# Mutating an antibody Fv against a DUF6881 protein

The target is a DUF6881 domain-containing protein from Micrococcales.

Target sequence: MISYLKVVWHHEFDDEPVFLFSEIEDGWEIRKVEKFRDGRSQYAGPEGSTGDTMLSETPMPSPAEIAEDPQFTLETIDTEDFDLEWRGAGGG

Starting Fv, numbered sequentially along each chain: VH: EVQLVESGGGLVQPGGSLRLSCAASGFTISHFRIHWVRQAPGKGLEWVAYIRPNRGSPYYADSVKGRFTISADTSKNTAYLQMNSLRAEDTAVYYCARAFRQGLIPLPVFHYWGQGTLVTVSS VL: DIQMTQSPSSLSASVGDRVTITCRASQSINNRLAWYQQKPGKAPKLLIYSADTLLSGVPSRFSGSRSGTDFTLTISSLQPEDFATYYCQQHYNRRSLTFGQGTKVEIK

The predicted pose of the binder on its target:
């Protein structure tokens, strides 16, 4: 089962991502895009990564767990939404 | 295998300086936050500083701000802690630690630690 | 700063005992709490993060729980290798991390 998440991370820091996009297979993150306040993006996936972006080293938290944290606002997105961000970050 | 090895500790007089090194192997430090955590003799753990090596964006505990500088050399896979204006209360074993990355965001939770290096600040 | 208050500061227990250690945050930290074990002369070892998530390879006798700002580490049946000092650490404020003062678990 593959699913896609977009998470808005609410904070005032310039050096942390403000949008996080995940492709999740059977609870594991298999691709990720981090987008920063200045609009630049970084990615991680099976063929490599940019910057300090890394795939999760543990199973992803559930949407319910994410939603309990007031730092985050989450959306379910589709494949096309994720692939747009993936290509924009330099993913192939 | 992931390893962190600290070096550079020793005896120094108050007001003196030391530079600690944290040499990493088994992973690329530019992908992780690198932290320093210290422990005074017979006391608990105290977080000191972290850096994101690929951005050079350091953060410090209030107790060391302005006196300590954390840096990294990604070509040597090594982080550094420059300690200036040392005080007796800086006496501690200094550990470097790798931040654990989990789920959506990096977690400042320390899965990998070095063995520590002792800094003694004494007249 | 987020203060983390551990209790007790020390306890004596026998092999097989159920041991509980508590940690209270001075403000809400959601589930962002980790537990570490430290033996003399060694670096701390991560046991639990996000209040109740057991790190792979940590024995199942260790468990964590949360009630509001109160967090508990439980060892269901104490083993000889569990005599150590335990620390909690909040990982909610990513720019100012704080640890509890520690709880020493001693053999009785």
């Amino acid at each position: 089962m593959i699913s896609y998440l977009k998470v808005v991370w609410h904070h005032e820091f310039d050096d942390e991502p403000v949008f996080l996009f995940s492709e999740i297979e059977d609870g594991w993150e298999i691709r990720k895009v981090e987008k920063f306040r200045d609009g630049r993006s970084q990615y991680a996936g099976p063929e490599g990564s940019t910057g300090d972006t890394m795939l999760s080293e543990t199973p992803m938290p559930s949407p319910a767990e994410i939603a309990e944290d007031p730092q985050f606002t989450l959306e379910t997105i589709d494949t096309e939404d994720f692939d747009l961000e993936w290509r924009g970050a330099g993913g192939g | 295998e992931v390893q962190l090895v600290e070096s550079g500790g020793g005896l120094v007089q108050p007001g003196g300086s030391l530079r600690l090194s944290c040499a990493a192997s088994g992973f690329t430090i530019s992908h992780f936050r690198i932290h320093w955590v210290r422990q005074a003799p017979g006391k608990g753990l105290e977080w000191v500083a972290y850096i994101r090596p690929n951005r050079g964006s350091p953060y410090y505990a209030d107790s060391v701000k302005g006196r300590f500088t954390i840096s990294a050399d990604t070509s040597k896979n090594t982080a550094y802690l420059q300690m200036n204006s040392l005080r007796a209360e800086d006496t501690a074993v200094y550990y470097c630690a790798r931040a654990f990355r989990q789920g959506l965001i990096p977690l400042p939770v320390f899965h990998y630690w070095g063995q520590g290096t002792l800094v003694t600040v004494s007249s | 700063d987020i203060q983390m208050t551990q209790s007790p500061s020390s306890l004596s227990a026998s092999v097989g005992d159920r041991v509980t250690i508590t940690c209270r945050a001075s403000q809400s930290i959601n589930n962002r709490l980790a537990w570490y074990q430290q033996k003399p002369g060694k670096a701390p070892k991560l046991l639990i993060y996000s209040a109740d998530t057991l790190l792979s390879g940590v024995p199942s006798r260790f468990s964590g729980s949360r009630s509001g700002t109160d967090f508990t580490l439980t060892i269901s049946s104490l083993q000889p290798e569990d005599f150590a000092t335990y620390y909690c650490q909040q990982h909610y404020n990513r720019r100012s991390l704080t640890f509890g003062q520690g709880t020493k678990v001693e053999i009785k």

All structures and outcomes here come from computation, not from measurement.

## Glycine in place of VH Arg55, leucine in place of VH Gln102

VH Arg55 contacts target Phe36 and Gln42 near the like-charged Arg40, while VH Gln102 rests on target Thr58. Does this candidate lose affinity?

No, predicted affinity is preserved, and the starting design remains the incumbent, the best so far. Leucine keeps the Thr58 contact, while glycine makes no lasting one.

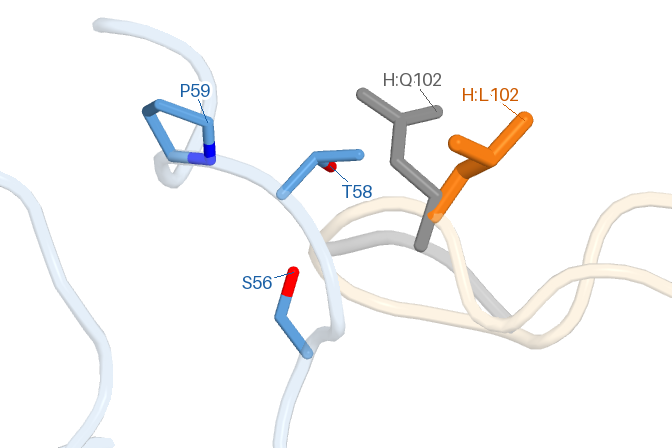
Leucine (orange) in place of VH Gln102 (gray), with target Ser56, Thr58 and Pro59 (blue). In every panel, a dashed line is a polar contact in that particular model; a bond that most other predictions lack is treated as absent in the text.

## Lysine in place of VH Arg52, tyrosine in place of VL Arg95

VH Arg52 engages target Asp15, Glu16 and Asp52; VL Arg95 meets target Phe13 and Asp15. Are these mutations worth making?

Not for binding: no change is expected, so the incumbent stays. Lysine keeps the Glu16 salt bridge and tyrosine the Phe13 contact, which apparently suffices.

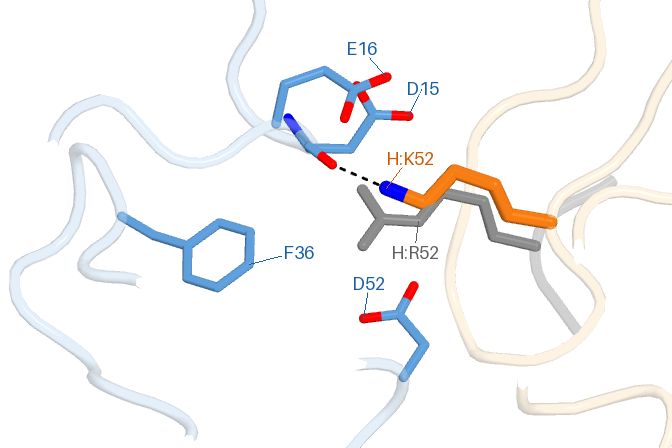
Lysine in place of VH Arg52, with target Asp15, Glu16 and Asp52.

## Alanine in place of VH Gly103

The glycine backbone hydrogen-bonds to target Lys32 and Ser56. Would alanine be a gain or a loss?

A predicted loss. The alanine cannot be placed reliably, so a lack of room for its methyl group is only a guess.

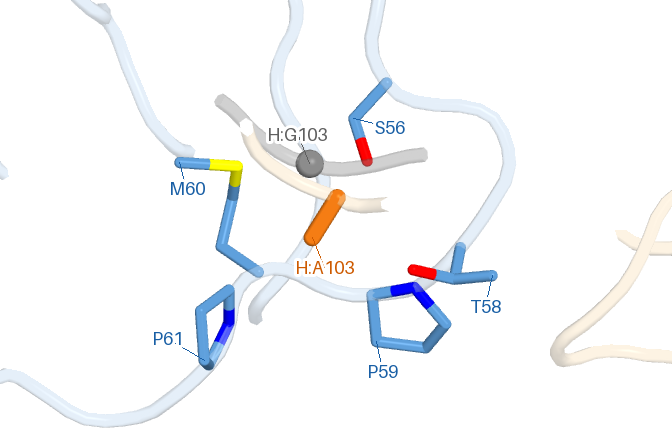
Alanine in place of VH Gly103, with target Ser56, Met60 and Pro61.

## Isoleucine in place of VH Gln102

The glutamine lies against target Thr58. What affinity change is expected with isoleucine?

A predicted increase, making this the incumbent. Isoleucine only grazes target Ser56 and Thr58, but VH Arg52, VH Leu104 and VL Tyr49 gain contacts. Its branching near the backbone may steady the loop.

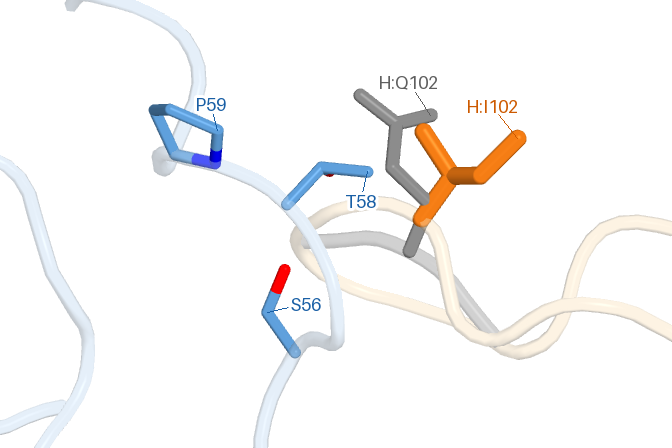
Isoleucine in place of VH Gln102, with target Ser56 and Thr58.

## Asparagine in place of VH His31, leucine in place of VH Ile102

VH His31 leans on target Met54, and VH Ile102 brushes target Ser56 and Thr58. Does this candidate lose affinity?

Yes, the predicted loss is large. The new residues touch much the same spots, but VH Arg101 loses its backbone hydrogen bonding to target Glu57, and VH Arg52 its salt bridge to target Asp15. The loops may shift, though neither mutation can be blamed alone.

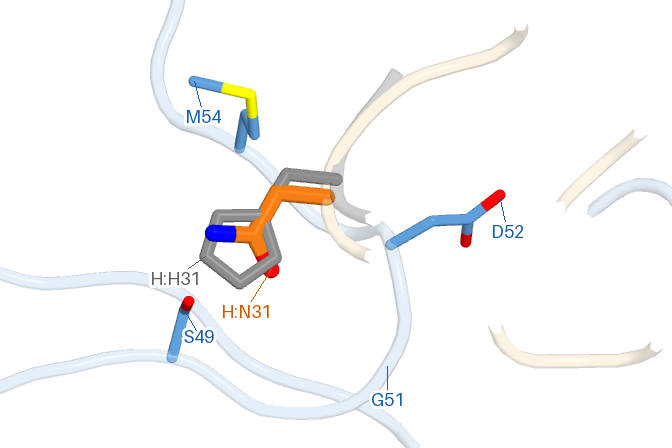
Asparagine in place of VH His31, with target Asp52 and Met54.

## Glutamine in place of VL Leu55

This leucine has no lasting contact with the target. Is glutamine worth trying?

Not for binding, which is predicted to stay level. Glutamine makes no stable contact either, and the incumbent stands.

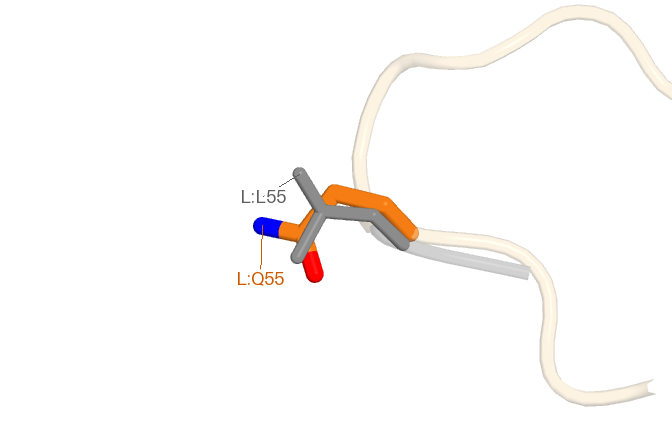
Glutamine in place of VL Leu55, with no target residue close enough to draw.

## Histidine in place of VH Gly103, methionine in place of VH Leu104

VH Gly103 hydrogen-bonds to target Ser56, and VH Leu104 nestles among target Val7, Met60, Ile66 and Phe72. Would the pair be a gain or a loss?

A large predicted loss. Histidine reaches target Met60 and Pro61, while methionine touches only target Val7 and Leu20. Together they probably spoil the loop's fit in this hydrophobic patch.

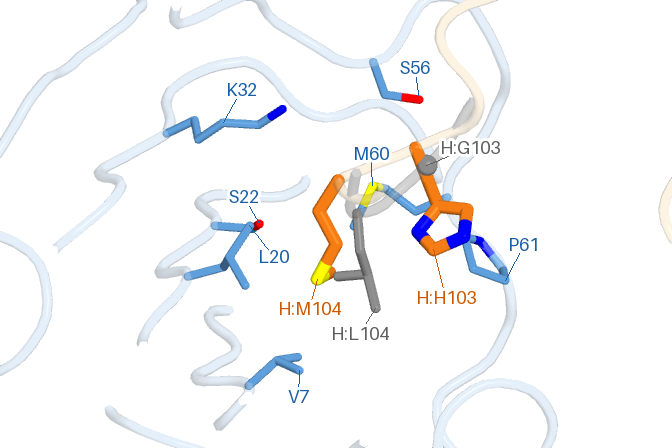
Histidine and methionine in place of VH Gly103 and Leu104, with target Val7, Leu20 and Met60.

## Phenylalanine in place of VL Asn30

The asparagine skims target Glu68 and Asp69. How is affinity expected to change?

It rises in the prediction, and phenylalanine is kept. The ring lies against both residues, probably covering surface that asparagine hardly reaches.

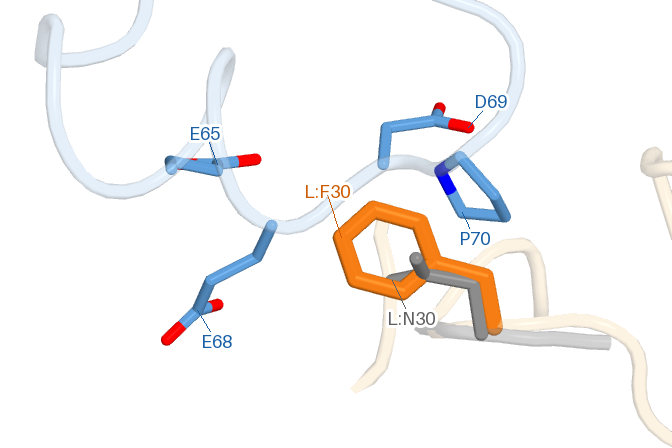
Phenylalanine in place of VL Asn30, with target Glu68 and Asp69.

## Tyrosine in place of VL Phe30, lysine in place of VL Arg95

VL Phe30 covers target Glu68 and Asp69; VL Arg95 touches target Phe13 and pairs with Asp15. Does this candidate lose affinity?

Yes, computed affinity falls. Tyrosine adds contact with target Pro70, but lysine lacks the salt bridge and VH Asn54 leaves target Gly51. The contacts do not single out a cause.

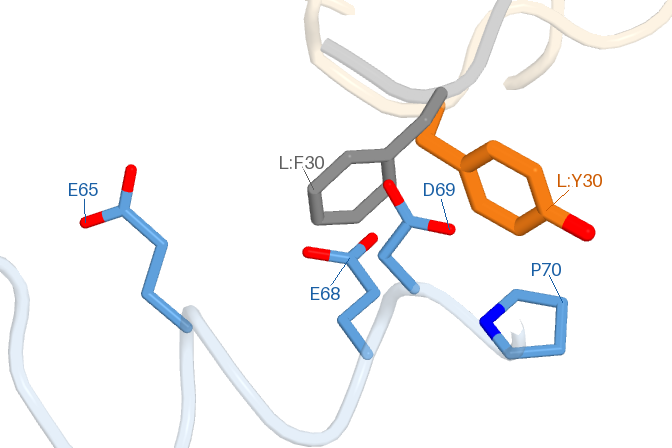
Tyrosine in place of VL Phe30, with target Glu68, Asp69 and Pro70.

## Leucine in place of VH Phe100, tyrosine in place of VH Leu107

VH Phe100 sits against target Glu57 and Thr58, while VH Leu107 has no regular target partner. Is this pair worth making?

Probably, yes: a gain is predicted, and both carry forward. Leucine keeps the ring's contacts, and tyrosine lightly touches target Asp69, Gln71 and Phe72. The wider footprint may help, but neither mutation is tested alone.

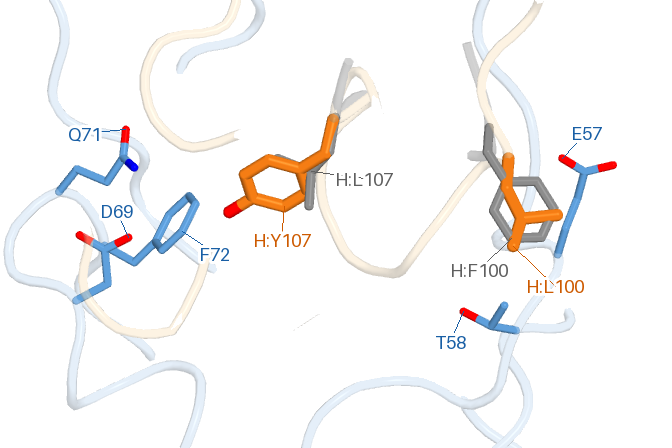
Leucine and tyrosine in place of VH Phe100 and Leu107, with target Glu57, Thr58 and Gln71.

## Serine in place of VL Asp52

The aspartate makes no persistent target contact. Would serine be a gain or a loss?

Neither, by prediction, presumably because serine also stays off the interface. The incumbent is unchanged.

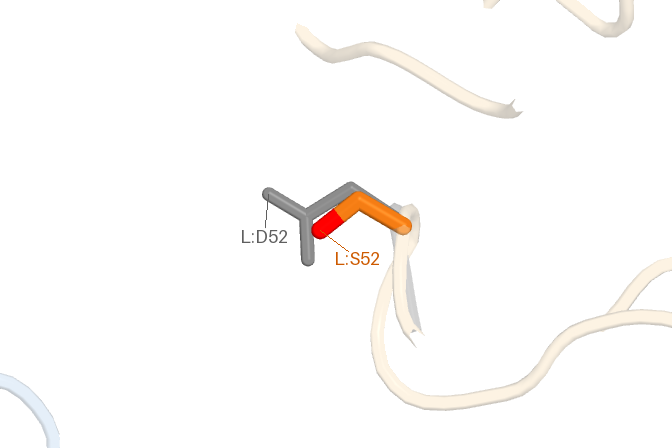
Serine in place of VL Asp52, with no target residue near enough to show.

## Isoleucine in place of VL Asn93, proline in place of VL Arg95

VL Asn93 has no stable target partner, whereas VL Arg95 holds target Phe13 and Asp15. What affinity change is expected?

A predicted increase, and this candidate becomes the incumbent. Neither new residue engages the target steadily, but VL Arg94 leaves target Trp9 and takes over Phe13 and Asp15. The pair may reshape the loop around that arginine.

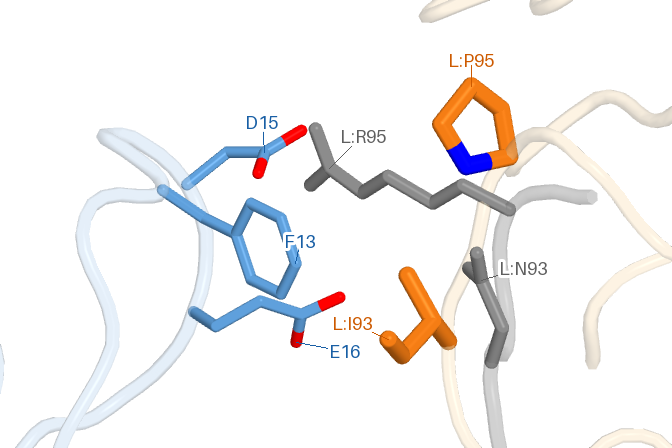
Isoleucine and proline in place of VL Asn93 and Arg95, with target Phe13, Asp15 and Glu16.

## Aspartate in place of VH Ala99, tyrosine in place of VH Arg101

VH Ala99 grazes target Glu57, and VH Arg101 touches and hydrogen-bonds to target Met54 and Glu57. Does this candidate lose affinity?

No, modelled affinity holds, and the incumbent stays. Aspartate hardly meets Glu57, while tyrosine keeps the packing and the backbone bonds to Glu57, which may matter more than arginine's charge.

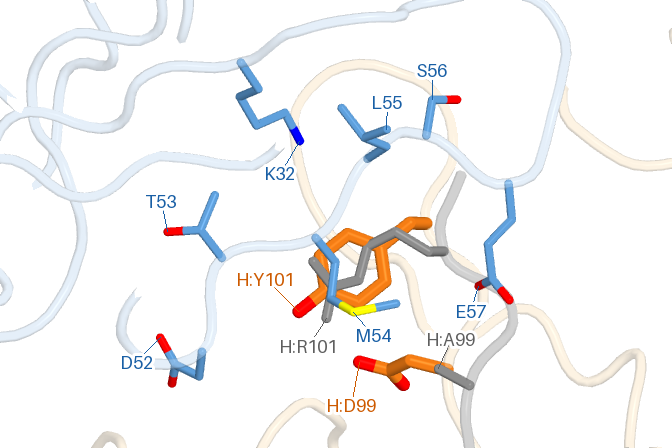
Aspartate and tyrosine in place of VH Ala99 and Arg101, with target Met54, Ser56 and Glu57.

## Threonine in place of VH Asn54, glycine in place of VH Ile105

VH Asn54 rests on target Gly51 and Asp52, and VH Ile105 on target Trp9 and Phe72. Are these mutations worthwhile?

Probably not; binding is predicted to fall. Threonine only brushes Asp52, and glycine lets go of both aromatic rings. Lost hydrophobic packing is a likely cause, though threonine may contribute.

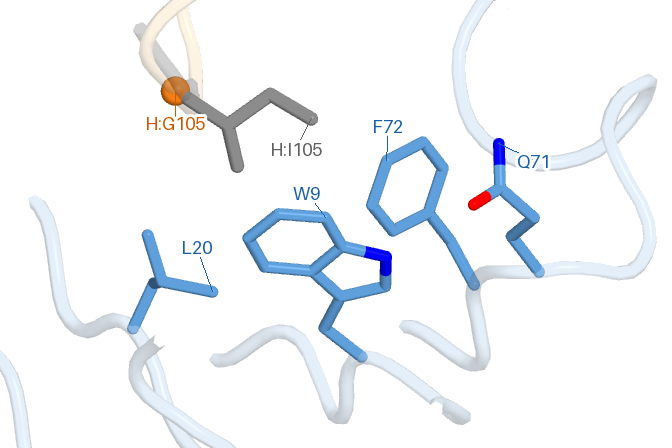
Glycine in place of VH Ile105, with target Trp9 and Phe72.

## Tyrosine in place of VH Phe32

The phenylalanine lies against target Met54. Would tyrosine be a gain or a loss?

Neither is predicted, so phenylalanine stays. Tyrosine adds a hydrogen bond to target Glu57, which may merely replace one to water.

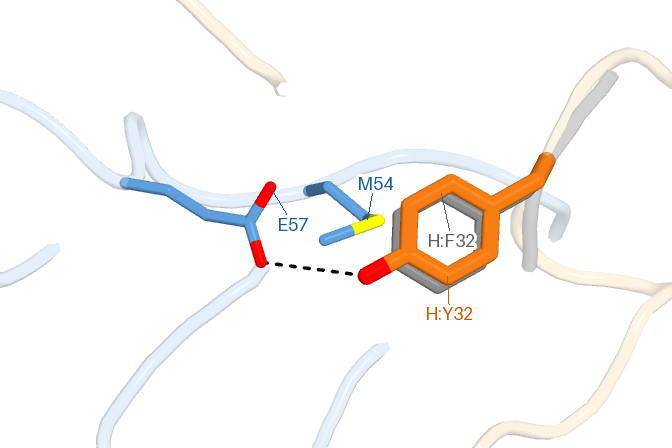
Tyrosine in place of VH Phe32, with target Met54 and Glu57.

## Tyrosine in place of VH Arg55, leucine in place of VH Gly103

VH Arg55 sits near the like charge of target Arg40, and VH Gly103 hydrogen-bonds to target Ser56. What should happen to affinity?

A decrease is predicted. Tyrosine hydrogen-bonds to target Gln42, while leucine meets target Met60 and loses the Ser56 bond. Given the earlier alanine result, replacing glycine is the likelier cause.

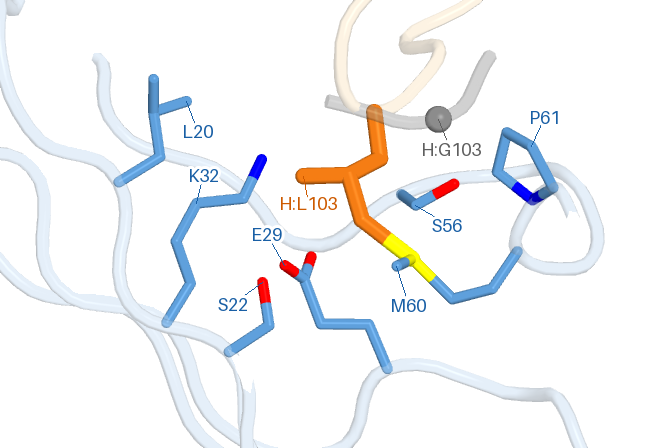
Leucine in place of VH Gly103, with target Lys32, Ser56 and Met60.

## Histidine in place of VH Arg101, aspartate in place of VL Phe30

VH Arg101 holds target Met54 and Glu57, and VL Phe30 covers target Glu68 and Asp69. Does this candidate lose affinity?

Yes, a loss is predicted. Histidine retains most of arginine's contacts, but aspartate brings negative charge beside Glu68 and Asp69. Repulsion is plausible, although the mutations are not separated.

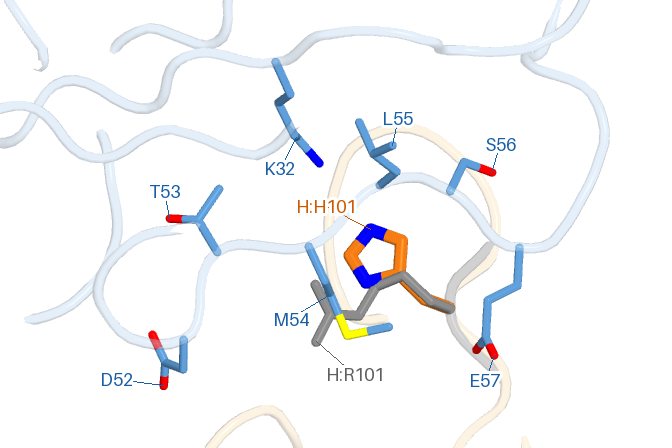
Histidine in place of VH Arg101, with target Lys32, Met54 and Glu57.

## The final design and what the target favors

The overall best is predicted to bind far better than the start. It carries VH Leu100, Ile102 and Tyr107 with VL Phe30, Ile93 and Pro95.

Final sequence: VH: EVQLVESGGGLVQPGGSLRLSCAASGFTISHFRIHWVRQAPGKGLEWVAYIRPNRGSPYYADSVKGRFTISADTSKNTAYLQMNSLRAEDTAVYYCARALRIGLIPYPVFHYWGQGTLVTVSS VL: DIQMTQSPSSLSASVGDRVTITCRASQSIFNRLAWYQQKPGKAPKLLIYSADTLLSGVPSRFSGSRSGTDFTLTISSLQPEDFATYYCQQHYIRPSLTFGQGTKVEIK

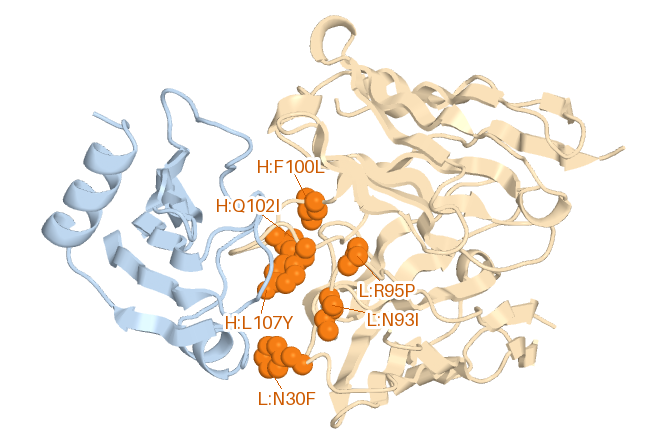
The final complex, with the target pale blue, the binder pale orange and the changed side chains as orange spheres.

The predictions favor a closely fitting, hydrophobic third VH loop. Ile102 and Gly103 lead into Leu104, which sits among target Val7, Met60, Ile66 and Phe72, and VH Ile105 lies against target Trp9 and Phe72. VH position 101 seems to need its backbone bonds to target Glu57 more than a positive charge.

Around this core, arginines meet the target's acids: VH Arg33, VH Arg52 and VL Arg94 at target Asp15 and Glu16, VH Arg98 at target Glu57, and VL Arg32 at target Asp69. Phenylalanine is favored at VL position 30. VH Leu100 with Tyr107, and VL Ile93 with Pro95, are supported only as pairs.

The predictions argue against enlarging VH Gly103. Less directly, through paired mutations, they also discourage replacing VH Ile102 or Leu104, stripping the side chain from VH Ile105, or placing an acid beside target Glu68 and Asp69.